Antibody substitutions against a DUF4148 domain-containing protein

The target is a DUF4148 domain-containing protein from Alphaproteobacteria.

Target sequence: MRVHNFCAALVTAAVLASGALPAGADEYFGSYVARLSPDDHRASDNYPLDNAAQVVRQDRANYHKFGVVDSEDDDDPWFGTAEARAQMQRMLERPGAIDGPTRQAIMNGTPLVEVQVYSRSLRVLLLR

Starting antibody Fv, with heavy chain (HC) and light chain (LC) each numbered sequentially: VH: EVTLKESGPALVKPTQTLTLTCTFSGFSLSESRTAVGWIRQPPGKALEWLANILANDKKDYNPSLKNRLTISKDTSKNQVVLTMTNMDPVDTATYYCARITKKGLDVWGQGTMVTVSS VL: DIQMTQSPSSLSASVGDRVTITCLASEDIFISLAWYQQKPGKAPKLLIYAASNLESGVPSRFSGSGSGTDYTLTISSLQPEDFATYYCQQGEEAEFTFGGGTKVEIK

Backbone model:
């Protein structure tokens, strides 16, 4: 038997009744893996970075300027330009992009992370 | 001490190909996060970036000139070579090579003047 | 590519003056901006990197500031050896671009 219109309407109404603000589907585009090396924690020798979003941005700036430095770093098709990386930083600064434990791992070490790219958001997952 | 020195012809005729060599010491282009670049400056005018080559052989070219430029390296000789085709009098300039790090162009050669004239 | 708009193109100043040079990037370059000094007949010399960090041996009268798109080089008290042409340069993208330069001349 096919799904009833009544059941579909109830599911839709339940989602709307939850008060969620779905501004359209947040489509998954892909991900890349990167080691956030000590060099990613600085814009230069004398400019240490203050937050995790800056470190993740700096990793892509280093990668796209100087190529693969660490064999654990993947290429990506999204963050090759200064404009894209500025947008990246703004998205990473939103709540939910980098959770507290991941943020602490980034700021206190050199973790391996997966950066997941969605149509309207980014998520950083700690791999190790 | 890091040094770079440009060598090549001082005079080139229009349509000829310019070949410039940058010989450097005090660093190796086999190490990560380091590049060598070429910059030119016409007399009395601004600096213009031409090309970079990285340790991993990544090459970047000025988009307005990329069909005329070729950059290569010989890491064992500490040399970088720039070739620029179809030279024109407007290409008359001092040509510099420089080391590139995260700071930018942190050490420059003295430059070599190239005149393009019949 | 990223355009760097430098102003003024030239200025005249006296020894002891405070000099301010600006550089505008067409896109957000974070803080990946360098300043170079060039004296006549010489190669450029790196003065400031990462917008505000002085290169070794650069006098403290030089300072840089800015982030995003707007950057400033300041010479707090101009000295005779500071009469030169100054260039900004973005390093956020591998395709480097320079500003048009600012010639600082004796008034």
């Amino acid at each position: 038997m096919r799904v009833h219109n009544f059941c579909a309407a109830l599911v839709t109404a339940a989602v709307l009744a939850s008060g969620a603000l779905p501004a359209g589907a947040d489509e998954y585009f892909g991900s890349y893996v990167a080691r956030l090396s000590p060099d990613d924690h600085r814009a230069s020798d004398n400019y240490p970075l203050d937050n995790a979003a800056q470190v993740v941005r700096q990793d892509r700036a280093n990668y796209h300027k100087f190529g693969v430095v660490d064999s654990e770093d993947d290429d990506d098709p999204w963050f090759g330009t200064a404009e894209a990386r500025a947008q990246m930083q703004r998205m990473l600064e939103r709540p939910g992009a980098i959770d507290g434990p991941t943020r602490q791992a980034i700021m206190n070490g050199t973790p391996l992370v997966e950066v997941q790219v969605y149509s309207r958001s980014l998520r950083v997952l700690l791999l190790r | 001490e890091v040094t770079l020195k440009e060598s090549g012809p001082a005079l080139v005729k229009p349509t000829q190909t310019l070949t410039l060599t940058c010989t450097f010491s005090g660093f190796s282009l086999s190490e990560s996060r380091t590049a060598v670049g070429w910059i030119r400056q016409p007399p009395g005018k601004a600096l213009e970036w031409l090309a970079n080559i990285l340790a991993n052989d990544k090459k970047d070219y000025n988009p307005s000139l990329k069909n005329r430029l070729t950059i290569s390296k010989d890491t064992s000789k500490n040399q970088v070579v720039l070739t620029m085709t179809n030279m024109d009098p407007v290409d008359t300039a001092t040509y510099y090579c420089a080391r590139i790090t995260k700071k930018g162009l942190d050490v420059w050669g003295q430059g070599t003047m190239v005149t393009v004239s019949s | 590519d990223i355009q760097m708009t430098q102003s003024p193109s030239s200025l005249s100043a006296s020894v002891g003056d405070r000099v301010t040079i600006t550089c505008l990037a067409s896109e957000d370059i974070f803080i990946s901006l360098a300043w170079y000094q060039q004296k006549p007949g010489k190669a450029p010399k790196l003065l400031i990197y990462a917008a505000s960090n002085l290169e070794s041996g650069v006098p403290s009268r030089f300072s840089g500031s800015g982030s995003g798109t707007d950057y400033t080089l300041t010479i707090s008290s101009l000295q005779p050896e500071d009469f030169a042409t100054y260039y900004c340069q973005q390093g956020e993208e591998a395709e480097f671009t320079f500003g048009g330069g600012t010639k600082v001349e004796i008034k």

All structures and binding effects here are computed rather than measured.

Problem: What does LC Ala50Val, in CDR-L2, do to the starting design?

Solution: It is predicted to improve binding and becomes the baseline. The starting antibody cannot be placed reliably on the target, whereas LC Val50 rests against target Ala43 and Tyr47. Its branched side chain probably suits this nonpolar patch.

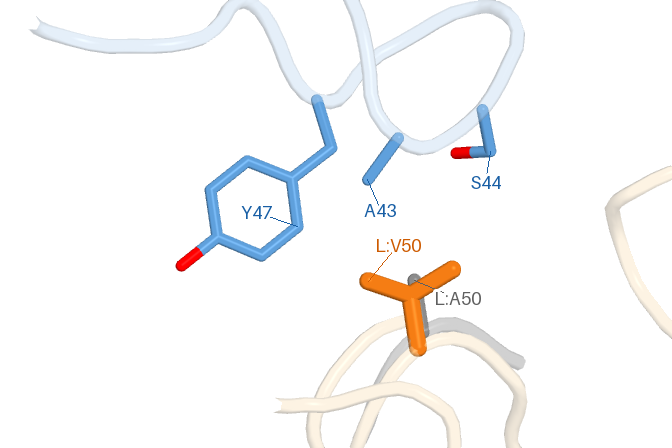
LC Ala50Val, with the old side chain gray, the new one orange, and target Ala43, Ser44 and Tyr47 blue. Throughout, dashed lines are the polar contacts of just the one model drawn; the description keeps to bonds found in a majority of the models.

Problem: How does LC Asn53Arg, in the same loop, fare?

Solution: It is predicted to boost binding greatly and is kept. Asparagine only grazes target Asn46 and Tyr47, while the longer arginine lies against both and hydrogen-bonds to the Asn46 backbone. LC Val50 also gains contact with target Ser44.

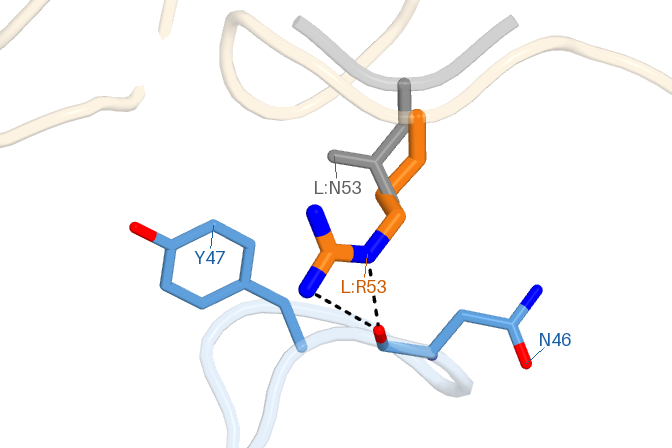
LC Asn53Arg beside target Asn46 and Tyr47.

Problem: What follows from LC Tyr49Gly/Val50Ile, where the framework meets CDR-L2?

Solution: The pair is predicted to be strongly deleterious, so the baseline stands. Glycine loses the tyrosine's packing against target Ser44 and its hydrogen bond to target Asn46. Isoleucine keeps valine's partners, which suggests the missing ring is the larger cost, though neither substitution is tested alone.

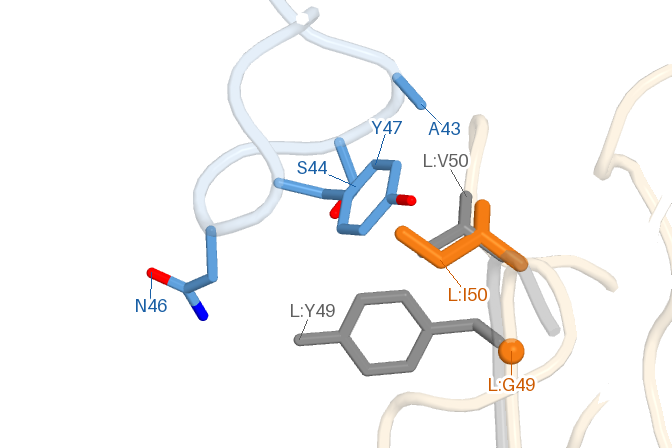
LC Tyr49Gly/Val50Ile with target Ala43, Ser44, Asn46 and Tyr47.

Problem: What is the effect of LC Asp28Leu in CDR-L1?

Solution: Binding is predicted to diminish sharply, and aspartate stays. It touches target Ala86 in the baseline, but with leucine no dependable binding arrangement emerges. That small contact hardly explains so large a loss.

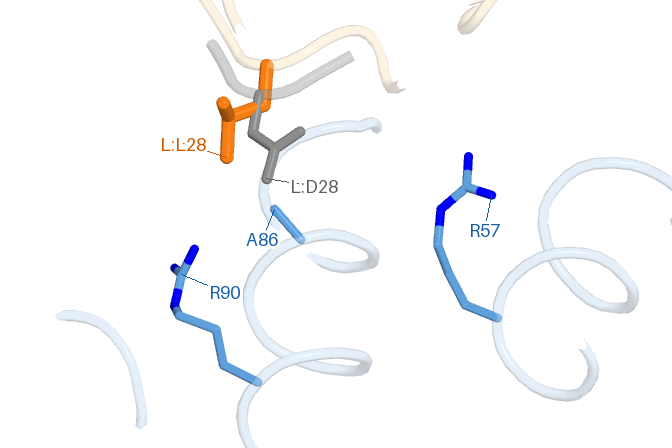
LC Asp28Leu with target Arg57, Ala86 and Arg90.

Problem: How does HC Arg33Gly/LC Val50Ala compare with the baseline?

Solution: This step is predicted to impair binding severely and is dropped. HC Arg33, in CDR-H1, forms a salt bridge with target Asp39, hydrogen-bonds to the target Asn62 backbone, and lies against target Asn62, Phe66 and Val69. Glycine keeps none of this, and LC Ala50 reaches only target Tyr47.

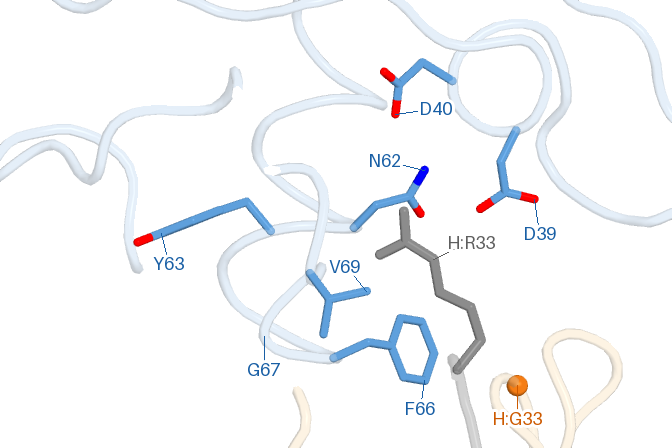
HC Arg33Gly with target Asp39, Asn62, Phe66 and Val69.

Problem: What happens with HC Arg33Phe/LC Val50Ala?

Solution: It is predicted to be deleterious, and the baseline holds. Phenylalanine preserves arginine's packing but not its polar bonds, and LC Ala50 again touches only target Tyr47. HC Lys102 trades its salt bridge to target Asp39 for contact with target Ser44. The loss is smaller than with glycine in the same background, suggesting that bulk at HC position 33 helps.

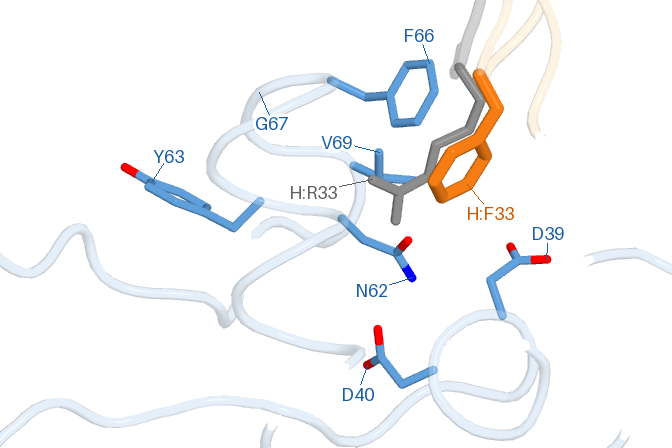
HC Arg33Phe with target Asp39, Asn62, Phe66 and Val69.

Problem: What does LC Tyr49Ser/Gly91Gln, in the framework and CDR-L3, do?

Solution: The pair is predicted to diminish binding and is set aside. Serine merely brushes target Ser44 and lacks the hydrogen bond to target Asn46, probably because its hydroxyl cannot reach as far. LC position 91 bonds to target Lys65 through its own backbone, an interaction that glutamine retains.

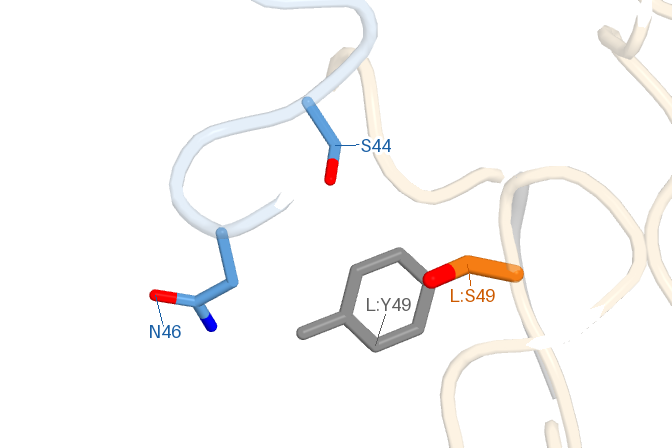
LC Tyr49Ser beside target Ser44 and Asn46.

Problem: How does binding respond to LC Ser32Tyr in CDR-L1?

Solution: The substitution is predicted to impair binding, so serine remains. Serine skims target Lys65, while tyrosine meets target Ala43 and hydrogen-bonds to target Gln58. LC Glu92 gains a salt bridge to target Lys65, and HC Lys102 loses packing against target Asp39. These changes are mostly gains and do not explain the result.

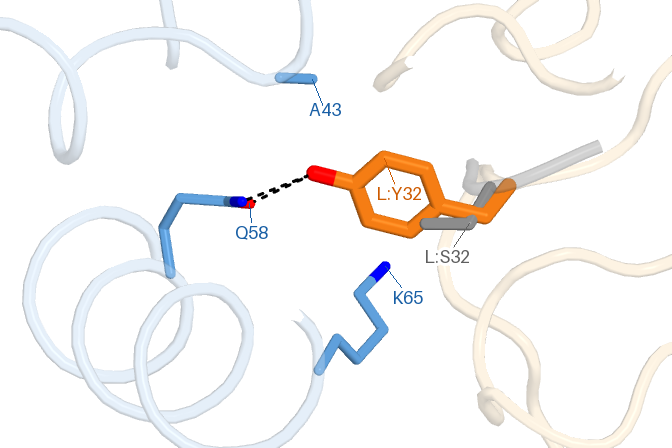
LC Ser32Tyr with target Ala43, Gln58 and Lys65.

Problem: What does LC Asp28Asn do?

Solution: It is predicted to be highly deleterious and is discarded. As with leucine, a complex in which LC Asp28 touches target Ala86 gives way to an uncertain placement. Asparagine is close to aspartate in size, so the negative charge, absent from both replacements, is probably what matters.

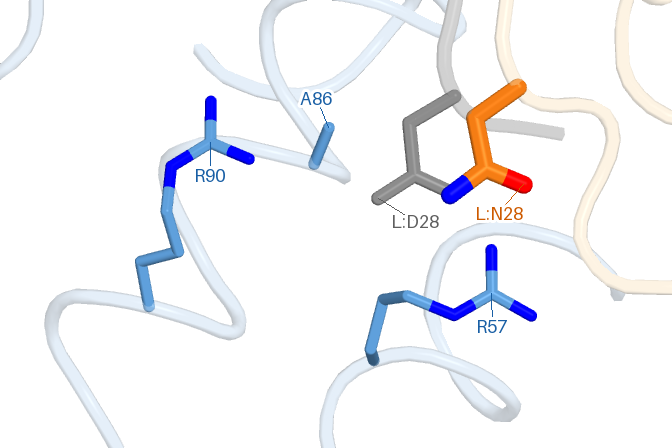
LC Asp28Asn with target Arg57, Ala86 and Arg90.

Problem: What is the outcome of HC Arg33Tyr/LC Phe96Asp?

Solution: The pair is predicted to be beneficial and becomes the baseline. In CDR-L3, LC Phe96 has no lasting target contact, whereas aspartate forms a salt bridge with target Lys65. HC Tyr33 lies against target Asp39, Asn62 and Phe66 without arginine's polar bonds, and HC Lys102 also loses its salt bridge to target Asp39. The new charge pair may outweigh these losses, but neither substitution can be credited alone.

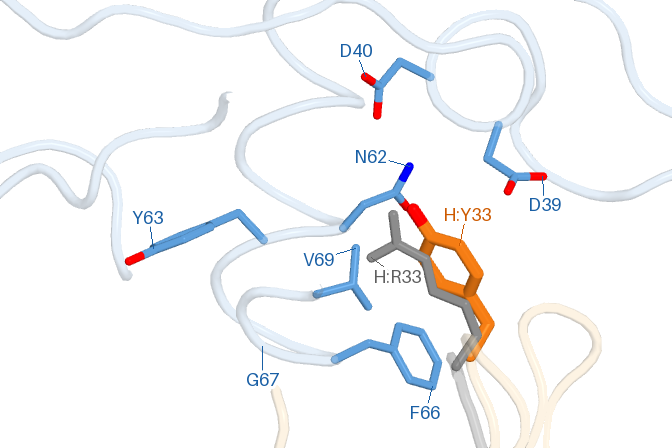
HC Arg33Tyr with target Asp39, Asn62, Phe66 and Val69.

Problem: How does HC Tyr33Ala/LC Arg53Gly fare?

Solution: It is predicted to diminish binding greatly and is not kept. HC Ala33 touches only target Phe66, LC Gly53 lets go of target Asn46 and Tyr47, and LC Val50 loses target Ser44. HC Lys102 regains its salt bridge to target Asp39, apparently too little to offset trimming both side chains.

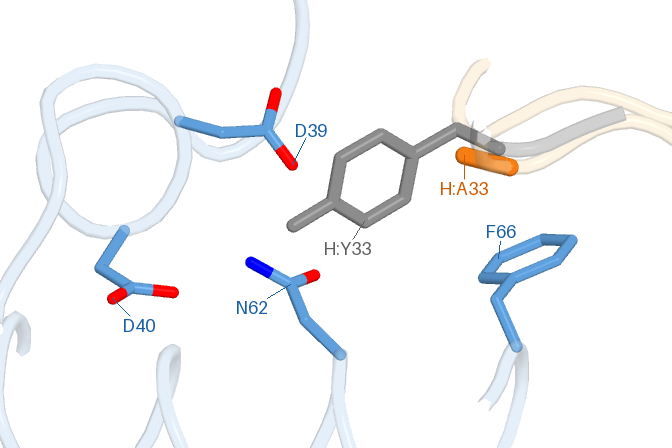
HC Tyr33Ala with target Asp39, Asn62 and Phe66.

Problem: What results from LC Val50Met?

Solution: Methionine is predicted to impair binding, so valine stays. Packing against target Ala43, Ser44 and Tyr47 gives way to a glancing contact with target Arg42. The HC gains contacts along target Phe66 to Val68, but HC Lys102 loses its hold on target Arg42 and Phe66. The patch seems to prefer a compact, branched side chain to a long, flexible one.

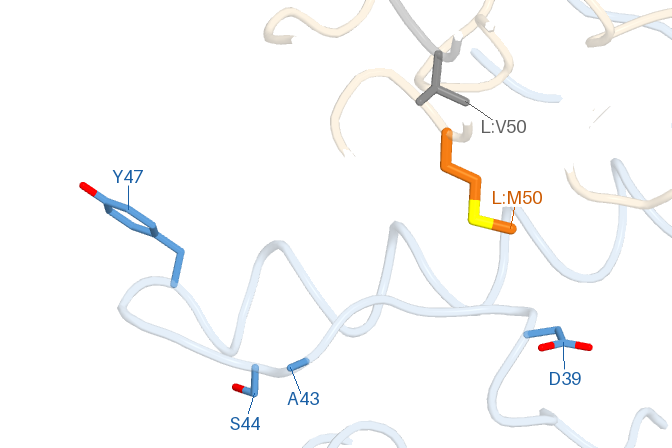
LC Val50Met with target Ala43, Ser44 and Tyr47.

Problem: What is the effect of LC Arg53Asn/Glu93Leu?

Solution: This step is predicted to be strongly deleterious, leaving the baseline unchanged. LC Asn53 loses the bond to the target Asn46 backbone. In CDR-L3, LC Leu93 still rests on target Thr81 and Ala82 but lacks the hydrogen bonds to target Lys65 and Ala82. LC Ile31 and Val50 also lose some packing, so the cost is probably shared.

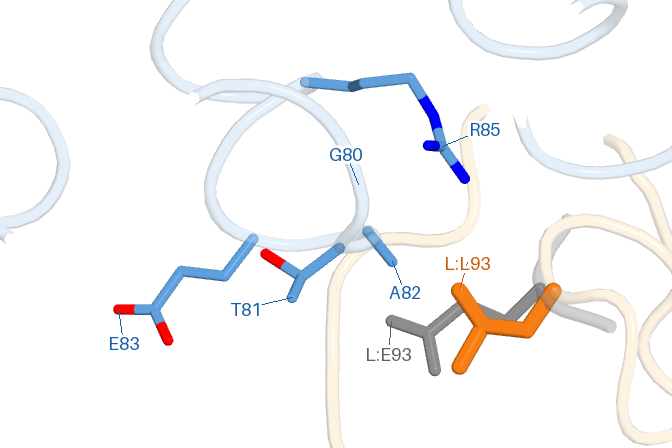
LC Glu93Leu beside target Thr81 and Ala82.

Problem: How does LC Ile31Asn/Arg53Asn compare with the baseline?

Solution: Binding is predicted to diminish, and the pair is dropped. In CDR-L1, LC Asn31 gains a hydrogen bond to target Tyr47 but gives up target Ala43, while LC Asn53 scarcely reaches target Asn46. LC Asp28 loses its salt bridge to target Arg57 and its contact with target Ala86. Every step removing LC Arg53 does poorly, consistent with its predicted benefit on its own.

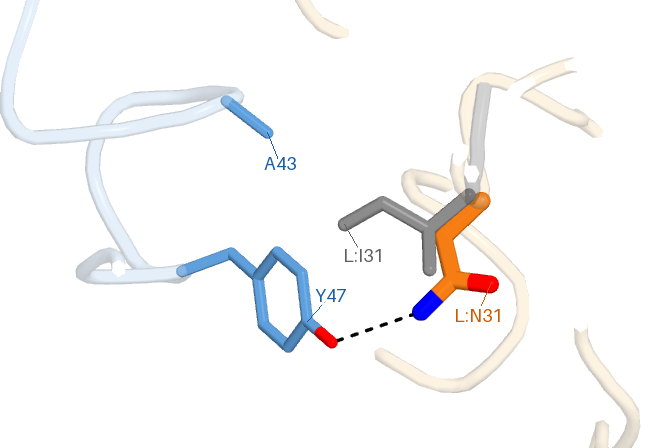
LC Ile31Asn beside target Ala43 and Tyr47.

The best design overall carries HC Arg33Tyr and LC Ala50Val/Asn53Arg/Phe96Asp, and is predicted to bind far better than the start, with a confidently modelled interface.

Final sequence: VH: EVTLKESGPALVKPTQTLTLTCTFSGFSLSESYTAVGWIRQPPGKALEWLANILANDKKDYNPSLKNRLTISKDTSKNQVVLTMTNMDPVDTATYYCARITKKGLDVWGQGTMVTVSS VL: DIQMTQSPSSLSASVGDRVTITCLASEDIFISLAWYQQKPGKAPKLLIYVASRLESGVPSRFSGSGSGTDYTLTISSLQPEDFATYYCQQGEEAEDTFGGGTKVEIK

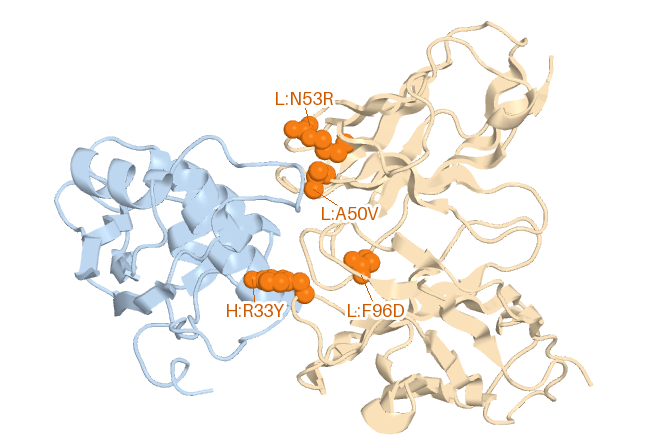
The final complex, with the target pale blue, the antibody pale orange, and side chains that differ from the start as orange spheres.

Against target Ala43, Ser44, Asn46 and Tyr47, the predictions favor a ring at LC Tyr49, compact nonpolar side chains at LC Ile31 and Val50, and a long hydrogen-bond donor at LC Arg53. Only the last two residues are supported by single substitutions. Near target Asp39, Asn62 and Phe66, they favor a large side chain such as HC Tyr33, alongside HC Lys102 bonding to the target backbone.

The target's basic residues are best met with acids: LC Asp28 for target Arg57, LC Glu92 for target Arg57 and Arg85, and LC Asp96 for target Lys65, with LC Glu93 adding hydrogen bonds. The predictions argue against neutralizing LC Asp28, shortening HC Tyr33 or LC Tyr49, Val50 or Arg53, and placing methionine at LC position 50 or tyrosine at LC position 32, even where new contacts appear.